A leucine on a loop of the target, an SCP2 domain-containing protein, lay beneath several side chains of a helix from an 83-residue minibinder. Candidates were made one after another by editing the best binder so far, called the working design. All structures and effects of edits were inferred by computation, and none was measured.

Target sequence: MSAPEEVLLPPAVHLGVLADESIAASVYVLVRHGALLRPALAAELRGSVVLRFADDYSAVRIDFRGDEIHVEDARDLEDRAHDLEIVGRLGDVNALIASPLAGGLPKPTSRRGRAALARLADGRVDFIGALGLARKVLMLLAVDSAASADTRRARREREQRTAGEVTDQLG

Starting binder: MKKKLSIKSVSLTIELTENGEIKASQIIKTPKKTTYVDYTMKAKDGELTDDELEELLEDILEESGITLYSVILEQIEEDEEEQ

Here is the predicted structure of the unmutated complex.
């Protein structure tokens, strides 16, 4: 009857030529793996992200175009417009990416997740620009596909634990 | 100007008393608001074993982590709503 569903095909992920000897290749591997595991998320993303390292590593640019994702060394591209920067030392950014996630942010019921949240809270890692894109990018870059299942479980557990917590929020 | 995720300070103070109470006070300051959370947890029957202490401390760390997560998420969701 109808053609196969092309919505399930992951975007093509491309690595720039200059990135073969930089951490852009490692980021490319993460993006390609994430696109295979979460093809709908990968295809939905639009915009440009720069991973900028406070130590001596070259920055990496990721462009989400829908049917294509381009990963490249941003060394010569620092003047190009981008939607989001994720900034920190390589080890701190990696700790964020490698942490268990809930809802696209580090999972607070995990020791590793709380350590990653602390890096966001104390400025060791900064999100600058389109903050909503950061959550989706973290979901794509996650090293463990089980993070999505943990996210749904953690949300249900929080909804079931509504009593006993006191918060006073004054601006 | 570009938005930046911003937390001014985070503190968590934990007090263990001789009568088996664990009290904690968490304060998270952002440019827009300050969040306060207080916890009091008490050992059953007044005696706090090493295993029970570890469990209660982990519970406090989890709750404080959930609060920090919520503060961060709120900033992200506010940015999404503003475009």
């Amino acid at each position: 009857m109808s053609a196969p569903e092309e919505v399930l095909l992951p975007p093509a992920v491309h690595l720039g030529v200059l990135a073969d000897e930089s951490i852009a290749a490692s980021v490319y591997v993460l993006v390609r793996h994430g696109a295979l595991l979460r093809p709908a998320l990968a295809a939905e993303l639009r915009g440009s992200v720069v991973l900028r390292f406070a130590d001596d590593y070259s920055a990496v640019r990721i462009d989400f175009r829908g049917d294509e994702i381009h990963v490249e060394d941003a060394r010569d591209l620092e003047d190009r417009a981008h939607d989001l920067e994720i900034v920190g030392r390589l080890g701190d950014v990696n700790a964020l990416i490698a942490s268990p996630l809930a809802g696209g942010l580090p999972k607070p019921t995990s020791r590793r997740g709380r350590a990653a949240l602390a890096r966001l809270a104390d400025g060791r890692v900064d999100f600058i620009g389109a903050l909503g894109l950061a959550r989706k990018v973290l979901m794509l870059l996650a090293v463990d596909s089980a993070a999505s299942a943990d996210t749904r479980r953690a949300r249900r557990e929080r909804e079931q634990r509504t009593a006993g917590e006191v918060t006073d929020q004054l601006g | 100007m570009k938005k930046k995720l911003s937390i001014k300070s985070v503190s968590l103070t934990i007090e263990l008393t001789e009568n088996g109470e664990i009290k904690a006070s968490q304060i998270i300051k952002t440019p827009k608001k300050t969040t306060y959370v207080d916890y009091t947890m008490k050992a059953k029957d007044g005696e706090l074993t090493d295993d029970e202490l570890e469990e209660l401390l982990e519970d406090i760390l989890e709750e404080s982590g959930i609060t920090l997560y919520s503060v961060i998420l709120e900033q992200i969701e506010e940015d999404e709503e503003e475009q």

That leucine was the target's Leu105, part of a nonpolar patch with Leu117, Leu120 and Ala121. The binder's helix ran across this patch, while its N-terminal loop hydrogen-bonded to the backbone of the target's Phe127 and Gly129.

The first candidate combined Thr35Ala, in a binder strand, with Glu74Arg, in the helix. Neither original residue made steady contact with the target. With these edits, binding was predicted to be poorer. The new residues made no steady contact either, but the binder shifted and its Ile66 lost the target's Thr109. Any effect of the lost hydroxyl or the reversed charge was probably indirect.

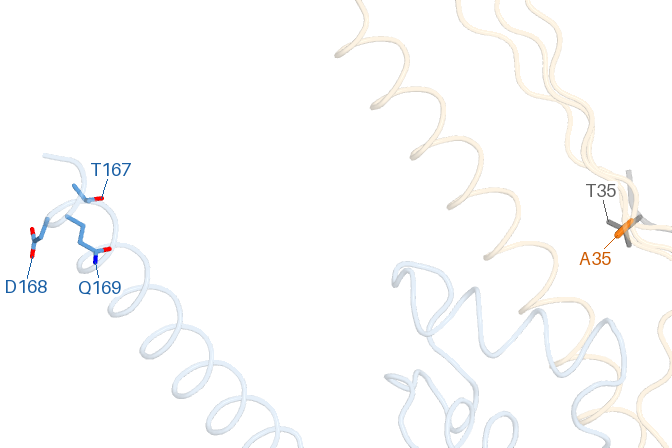
Thr35Ala with the target's Thr167, Asp168 and Gln169, showing the old side chain in gray, the new one in orange and target residues in blue. Dashes in these pictures mark polar contacts in a single prediction; the text follows the consensus of the predictions, so the two can differ.

Next came Ile66Val with Glu74Asn, both in the helix. Ile66 had rested against the target's Pro108 and Thr109, while Glu74 had no regular partner. In predicted binding, this candidate roughly matched the working design and was not adopted. The binder moved, Val66 kept only Pro108, and Asn74 found no partner. The contact with Thr109 thus seemed dispensable, making it a weak explanation for the previous result.

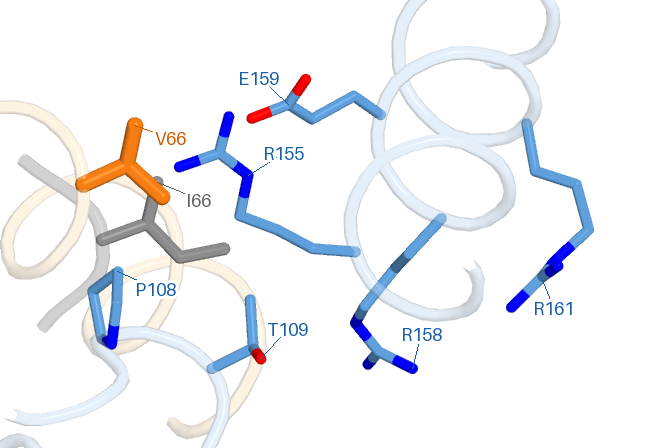
Ile66Val with target residues including Pro108 and Thr109.

Ile66Asn was then paired with Tyr69Leu. Besides the contacts of Ile66, this put in play those of Tyr69, which reached from the helix to the target's Ala102, Leu105, Pro106, Pro108 and Leu117 and hydrogen-bonded to the Ala102 backbone. The resulting complex was predicted to bind far less tightly than the working design, and no reliable arrangement emerged. Leucine lacks tyrosine's broad ring and hydroxyl, and asparagine is a polar neighbor for a proline, so either edit could have been responsible.

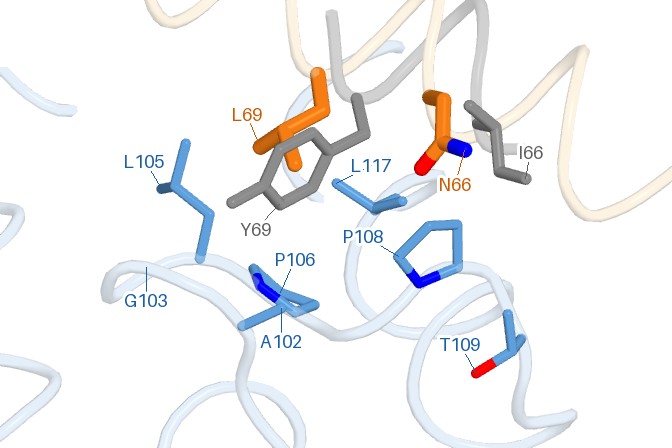
Tyr69Leu and Ile66Asn with the target's Ala102, Leu105, Pro106, Pro108, Thr109 and Leu117.

Another helix pair was Glu62Asn and Ile72Val. Glu62 had leaned on the target's Thr109, and Ile72 on Leu105. Introduced together, the edits were predicted to loosen binding greatly. The binder could not be placed with confidence. Both side chains had become shorter, and asparagine and valine suit helices less well than the residues they replaced, which may have unsettled the binding face.

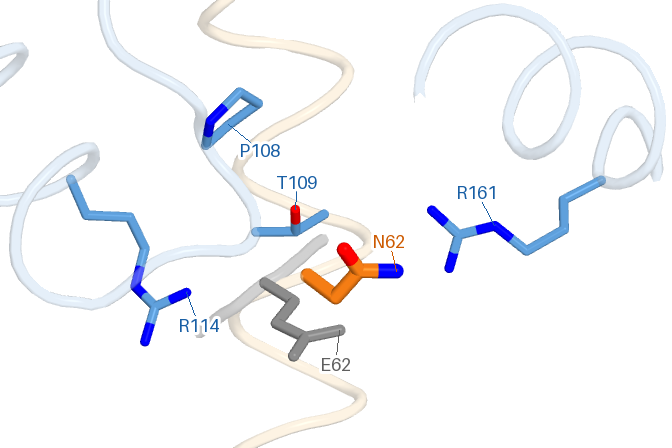
Glu62Asn, overlaid on the earlier design's pose, with the target's Pro108, Thr109, Arg114 and Arg161.

Glu55Tyr changed a single helix residue that had no lasting contact with the target. The computed affinity showed a steep decline from the working design. The binder changed position, and Tyr55 made no lasting contact either. The contacts did not explain this loss.

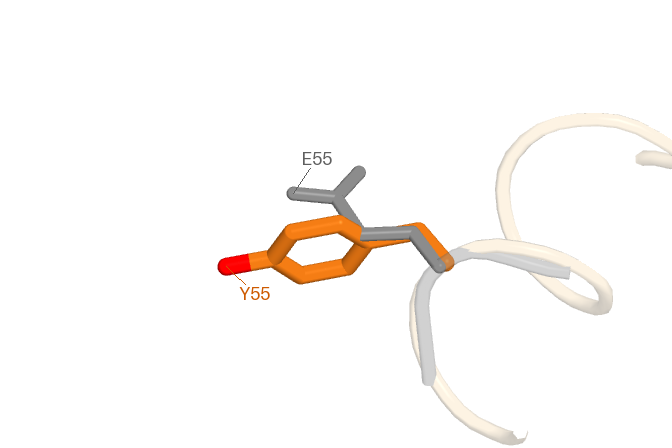
Glu55Tyr, with the old binder overlaid on the new pose and no target residue near enough to draw.

Thr35Ser and Glu62Asp each trimmed one carbon, from the strand residue without a target partner and from the helix residue beside the target's Thr109. Predicted binding after these edits was reduced. Ser35 still had no partner, whereas Asp62 kept Thr109 and added a salt bridge to the target's Arg114, which the binder's Leu61 also packed against in the shifted pose. Extra contacts therefore did not guarantee a gain. Both candidates altering Thr35 had fared worse, as had both altering Glu62, but neither position was tested alone.

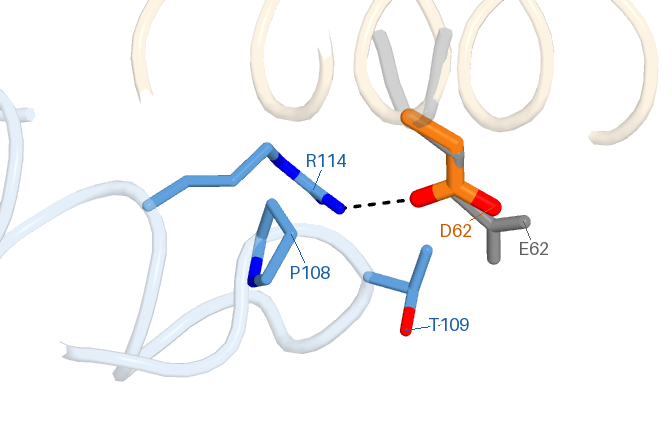
Glu62Asp with the target's Pro108, Thr109 and Arg114.

In the binder's N-terminal loop, Lys4Met replaced a residue that lay against the target's Asp126 and Ile128 and formed a salt bridge with the former. With this edit, binding was expected to be comparable, and the lysine stayed. The pose moved and Met4 touched only Asp126. The salt bridge apparently added little, as is common when charges can be satisfied by water instead.

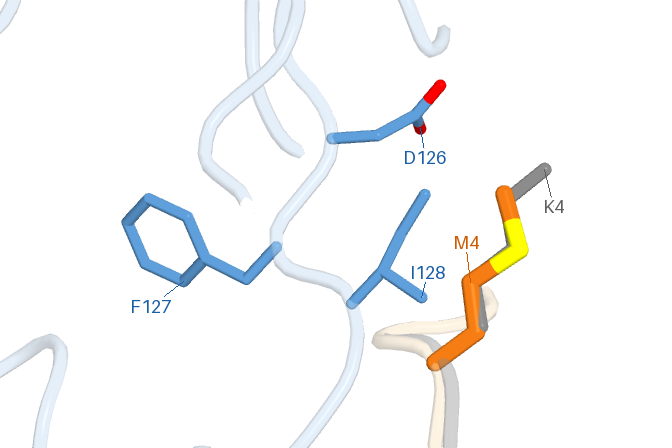
Lys4Met with the target's Asp126, Phe127 and Ile128.

One position earlier, Lys3Ser edited a residue whose backbone hydrogen-bonded to that of the target's Gly129. This candidate outperformed the working design in predicted binding and took its place. Ser3 kept the backbone bond and gained contact with the target's Leu131, while the binder's Lys4 lost its salt bridge to Asp126. A small, uncharged side chain may have settled against the leucine more easily than a long, charged one.

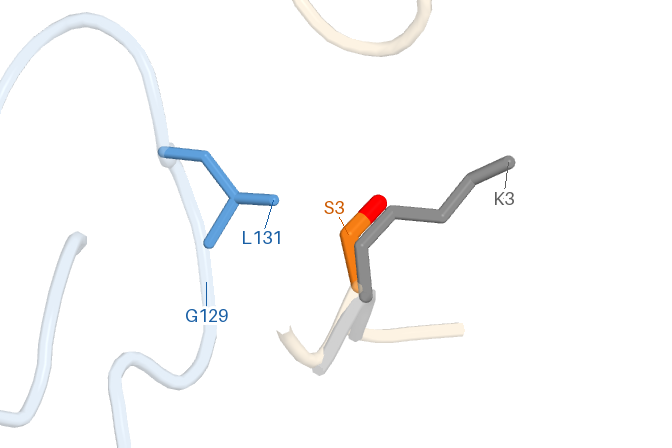
Lys3Ser with the target's Gly129 and Leu131.

With Ser3 in place, Tyr69Met was tried alone. The tyrosine still hydrogen-bonded to the target's Ala102 backbone and contacted Ala102, Leu105, Pro108 and Leu117. The variant complex was predicted to bind far less tightly, with no dependable placement of the binder. Like leucine earlier, methionine offered a nonpolar side chain without a ring or hydroxyl. Hydrophobicity alone seemed insufficient here, although the ring's contribution could not be separated from the hydroxyl's.

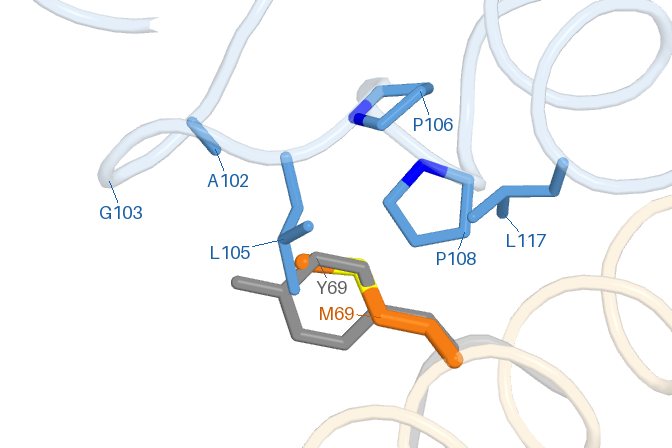
Tyr69Met with the target's Ala102, Gly103, Leu105, Pro106, Pro108 and Leu117.

The following candidate carried Tyr39Thr and Gln75Thr. Tyr39, in a binder strand, had no steady target contact, and Gln75, in the helix, only grazed the target's Leu131. Built into the working design, the pair was predicted to loosen binding. Neither threonine engaged the target, although the salt bridge from Lys4 to Asp126 returned. The cost may have arisen within the binder, through the loss of an aromatic ring or the placement of a beta-branched residue in a helix.

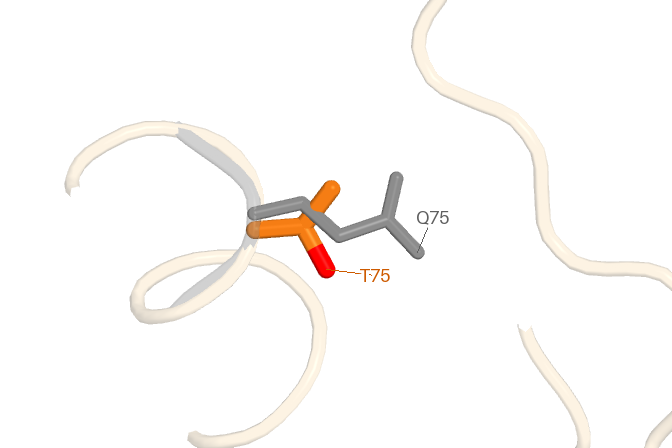
Gln75Thr, with no target residue close enough to appear.

Glu58Val and Glu77Ala exchanged two helix glutamates for nonpolar residues. Glu58 had formed salt bridges with the target's Arg111 and Arg114, and Glu77 had brushed Arg135. The predicted affinity fell far below that of the working design. No trustworthy pose was found. Losing the charge partner of two arginines was the likelier cause, but a contribution from Glu77Ala could not be excluded.

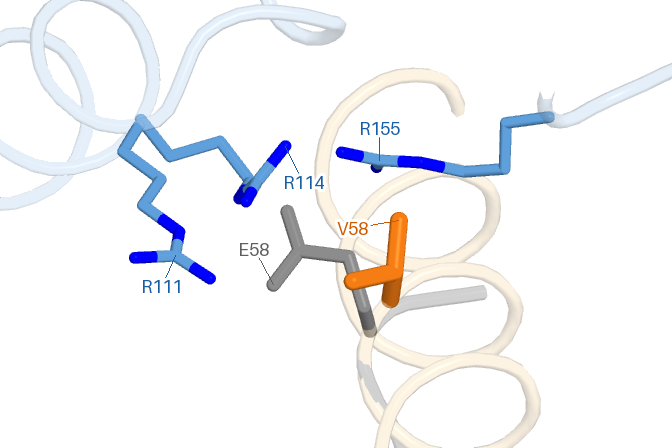
Glu58Val, superimposed on the earlier design's pose, with the target's Arg111, Arg114 and Arg155.

Thr49Asp added a negative charge at a binder loop position with no regular target contact. Predicted binding after the edit was about the same, and it was not carried forward. Asp49 also stayed clear of the target, which probably explained the tolerance.

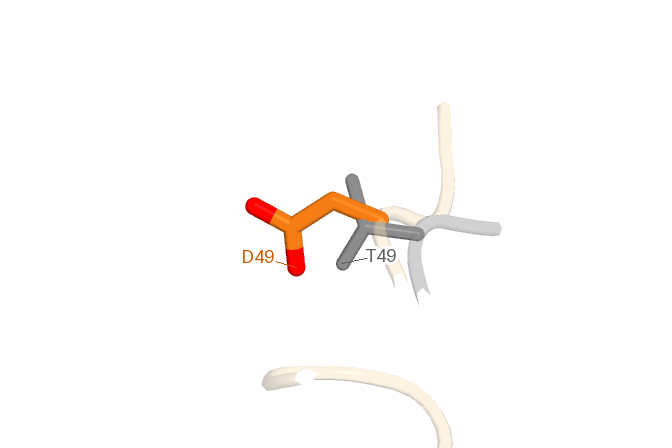
Thr49Asp, with no target residue within drawing range.

Lys44Leu, in a loop, came with Leu56Tyr, in the helix, again at binder positions without steady target partners. With both edits, binding was expected to be comparable, and the working design stood. Neither new side chain engaged the target, so the changes in charge and bulk seemed to leave the interface alone.

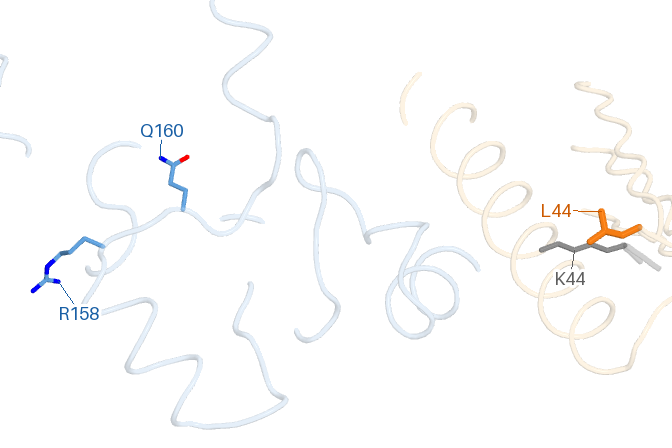
Lys44Leu with the target's Arg158 and Gln160.

Ile72Tyr put a larger residue at the helix position that had packed against the target's Leu105. In predicted binding, it underperformed the working design by a wide margin. Tyr72 reached the target's Leu117 and Leu120 and hydrogen-bonded to the Ala121 backbone, but the binder shifted, Tyr69 lost Leu117, and Leu73 lost Leu105. The ring probably won its contacts by displacing its neighbors. Valine here had also fared badly, though alongside another edit, so isoleucine may have been close to the size that fitted.

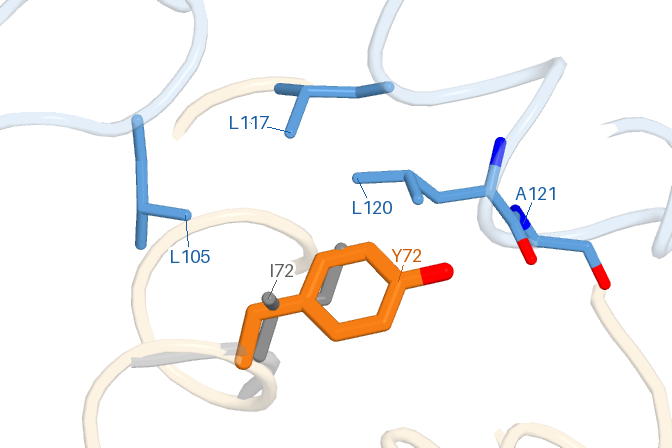
Ile72Tyr with the target's Leu105, Leu117, Leu120 and Ala121.

Ser6Thr was combined with Leu61Glu. Ser6, in the N-terminal loop, had no steady target contact, and Leu61, in the helix, just skimmed the target's Arg114. This complex was predicted to bind more tightly and became the working design. Thr6 still had no partner and Glu61 only skimmed Arg114, but the pose adjusted and Tyr69 regained the target's Pro106. Glutamate may have complemented the arginine's charge, or threonine may have steadied the extended loop. Neither edit could be credited alone.

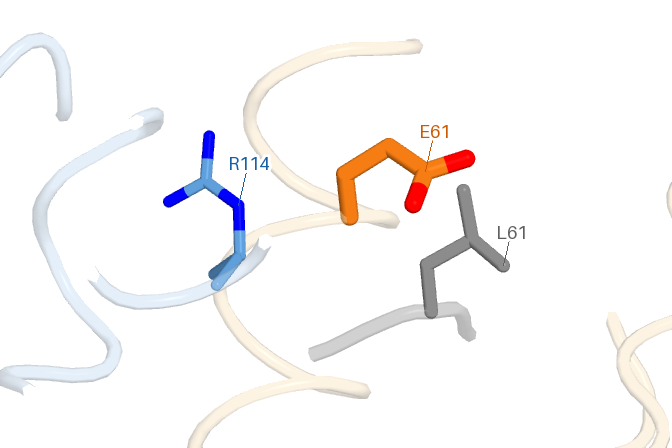
Leu61Glu with the target's Arg114.

On that background, Ile7Val was paired with Lys33Glu. The loop residue Ile7 had rested on the target's Ala121, while the strand residue Lys33 had no lasting contact. Together, the edits were predicted to loosen binding sharply. The binder shifted, yet Val7 kept Ala121 and Glu33 gained no partner, leaving the large loss unexplained by these contacts.

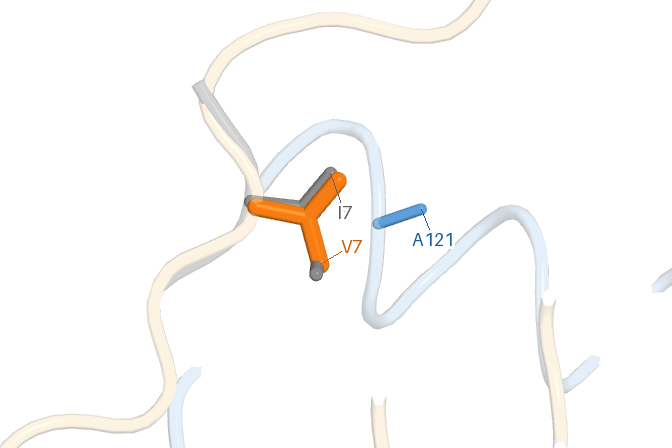
Ile7Val with the target's Ala121, the old binder being overlaid on the new pose.

The best design overall carried Lys3Ser, Ser6Thr and Leu61Glu. Its interface was modelled with confidence, and it was predicted to bind better than the starting binder.

Final binder: MKSKLTIKSVSLTIELTENGEIKASQIIKTPKKTTYVDYTMKAKDGELTDDELEELLEDIEEESGITLYSVILEQIEEDEEEQ

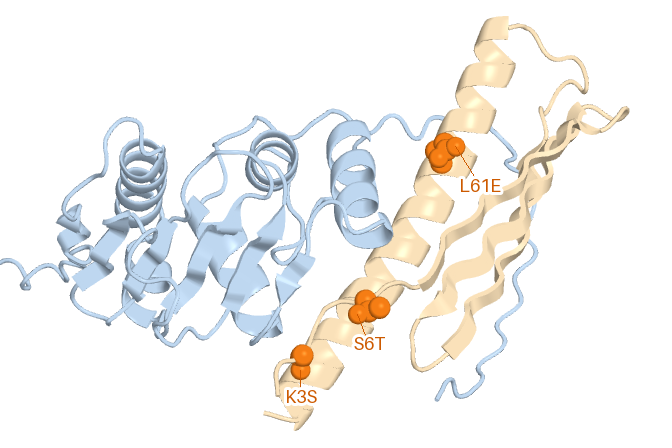
The whole final complex, with the target in pale blue, the binder in pale orange and side chains that differ from the start as orange spheres.

For this target, the predictions favored a helix with tyrosine at binder position 69, spanning the target's Leu105, Pro106, Pro108 and Leu117 and bonding to the Ala102 backbone. Aliphatic residues at binder positions 66, 68, 73 and 76 completed that face, with isoleucine preferred at 72. Acidic residues accompanied the target's arginines: Glu58 paired with Arg111 and Arg114, Glu61 lay near Arg114, and Glu80 paired with Arg135, although none was tested alone. In the N-terminal loop, the favored design kept backbone bonds from Ser3 to the target's Gly129 and from Leu5 to Phe127, with small, neutral serine preferred over lysine at 3 and the charge at 4 optional.

The predictions argued against replacing Tyr69 with a merely nonpolar residue, putting a bulky ring at 72 or swapping Glu55 for tyrosine, and less directly against altering Glu58 or Glu62. They also suggested caution in assuming that a new contact would help, or that a residue outside the interface was free to change.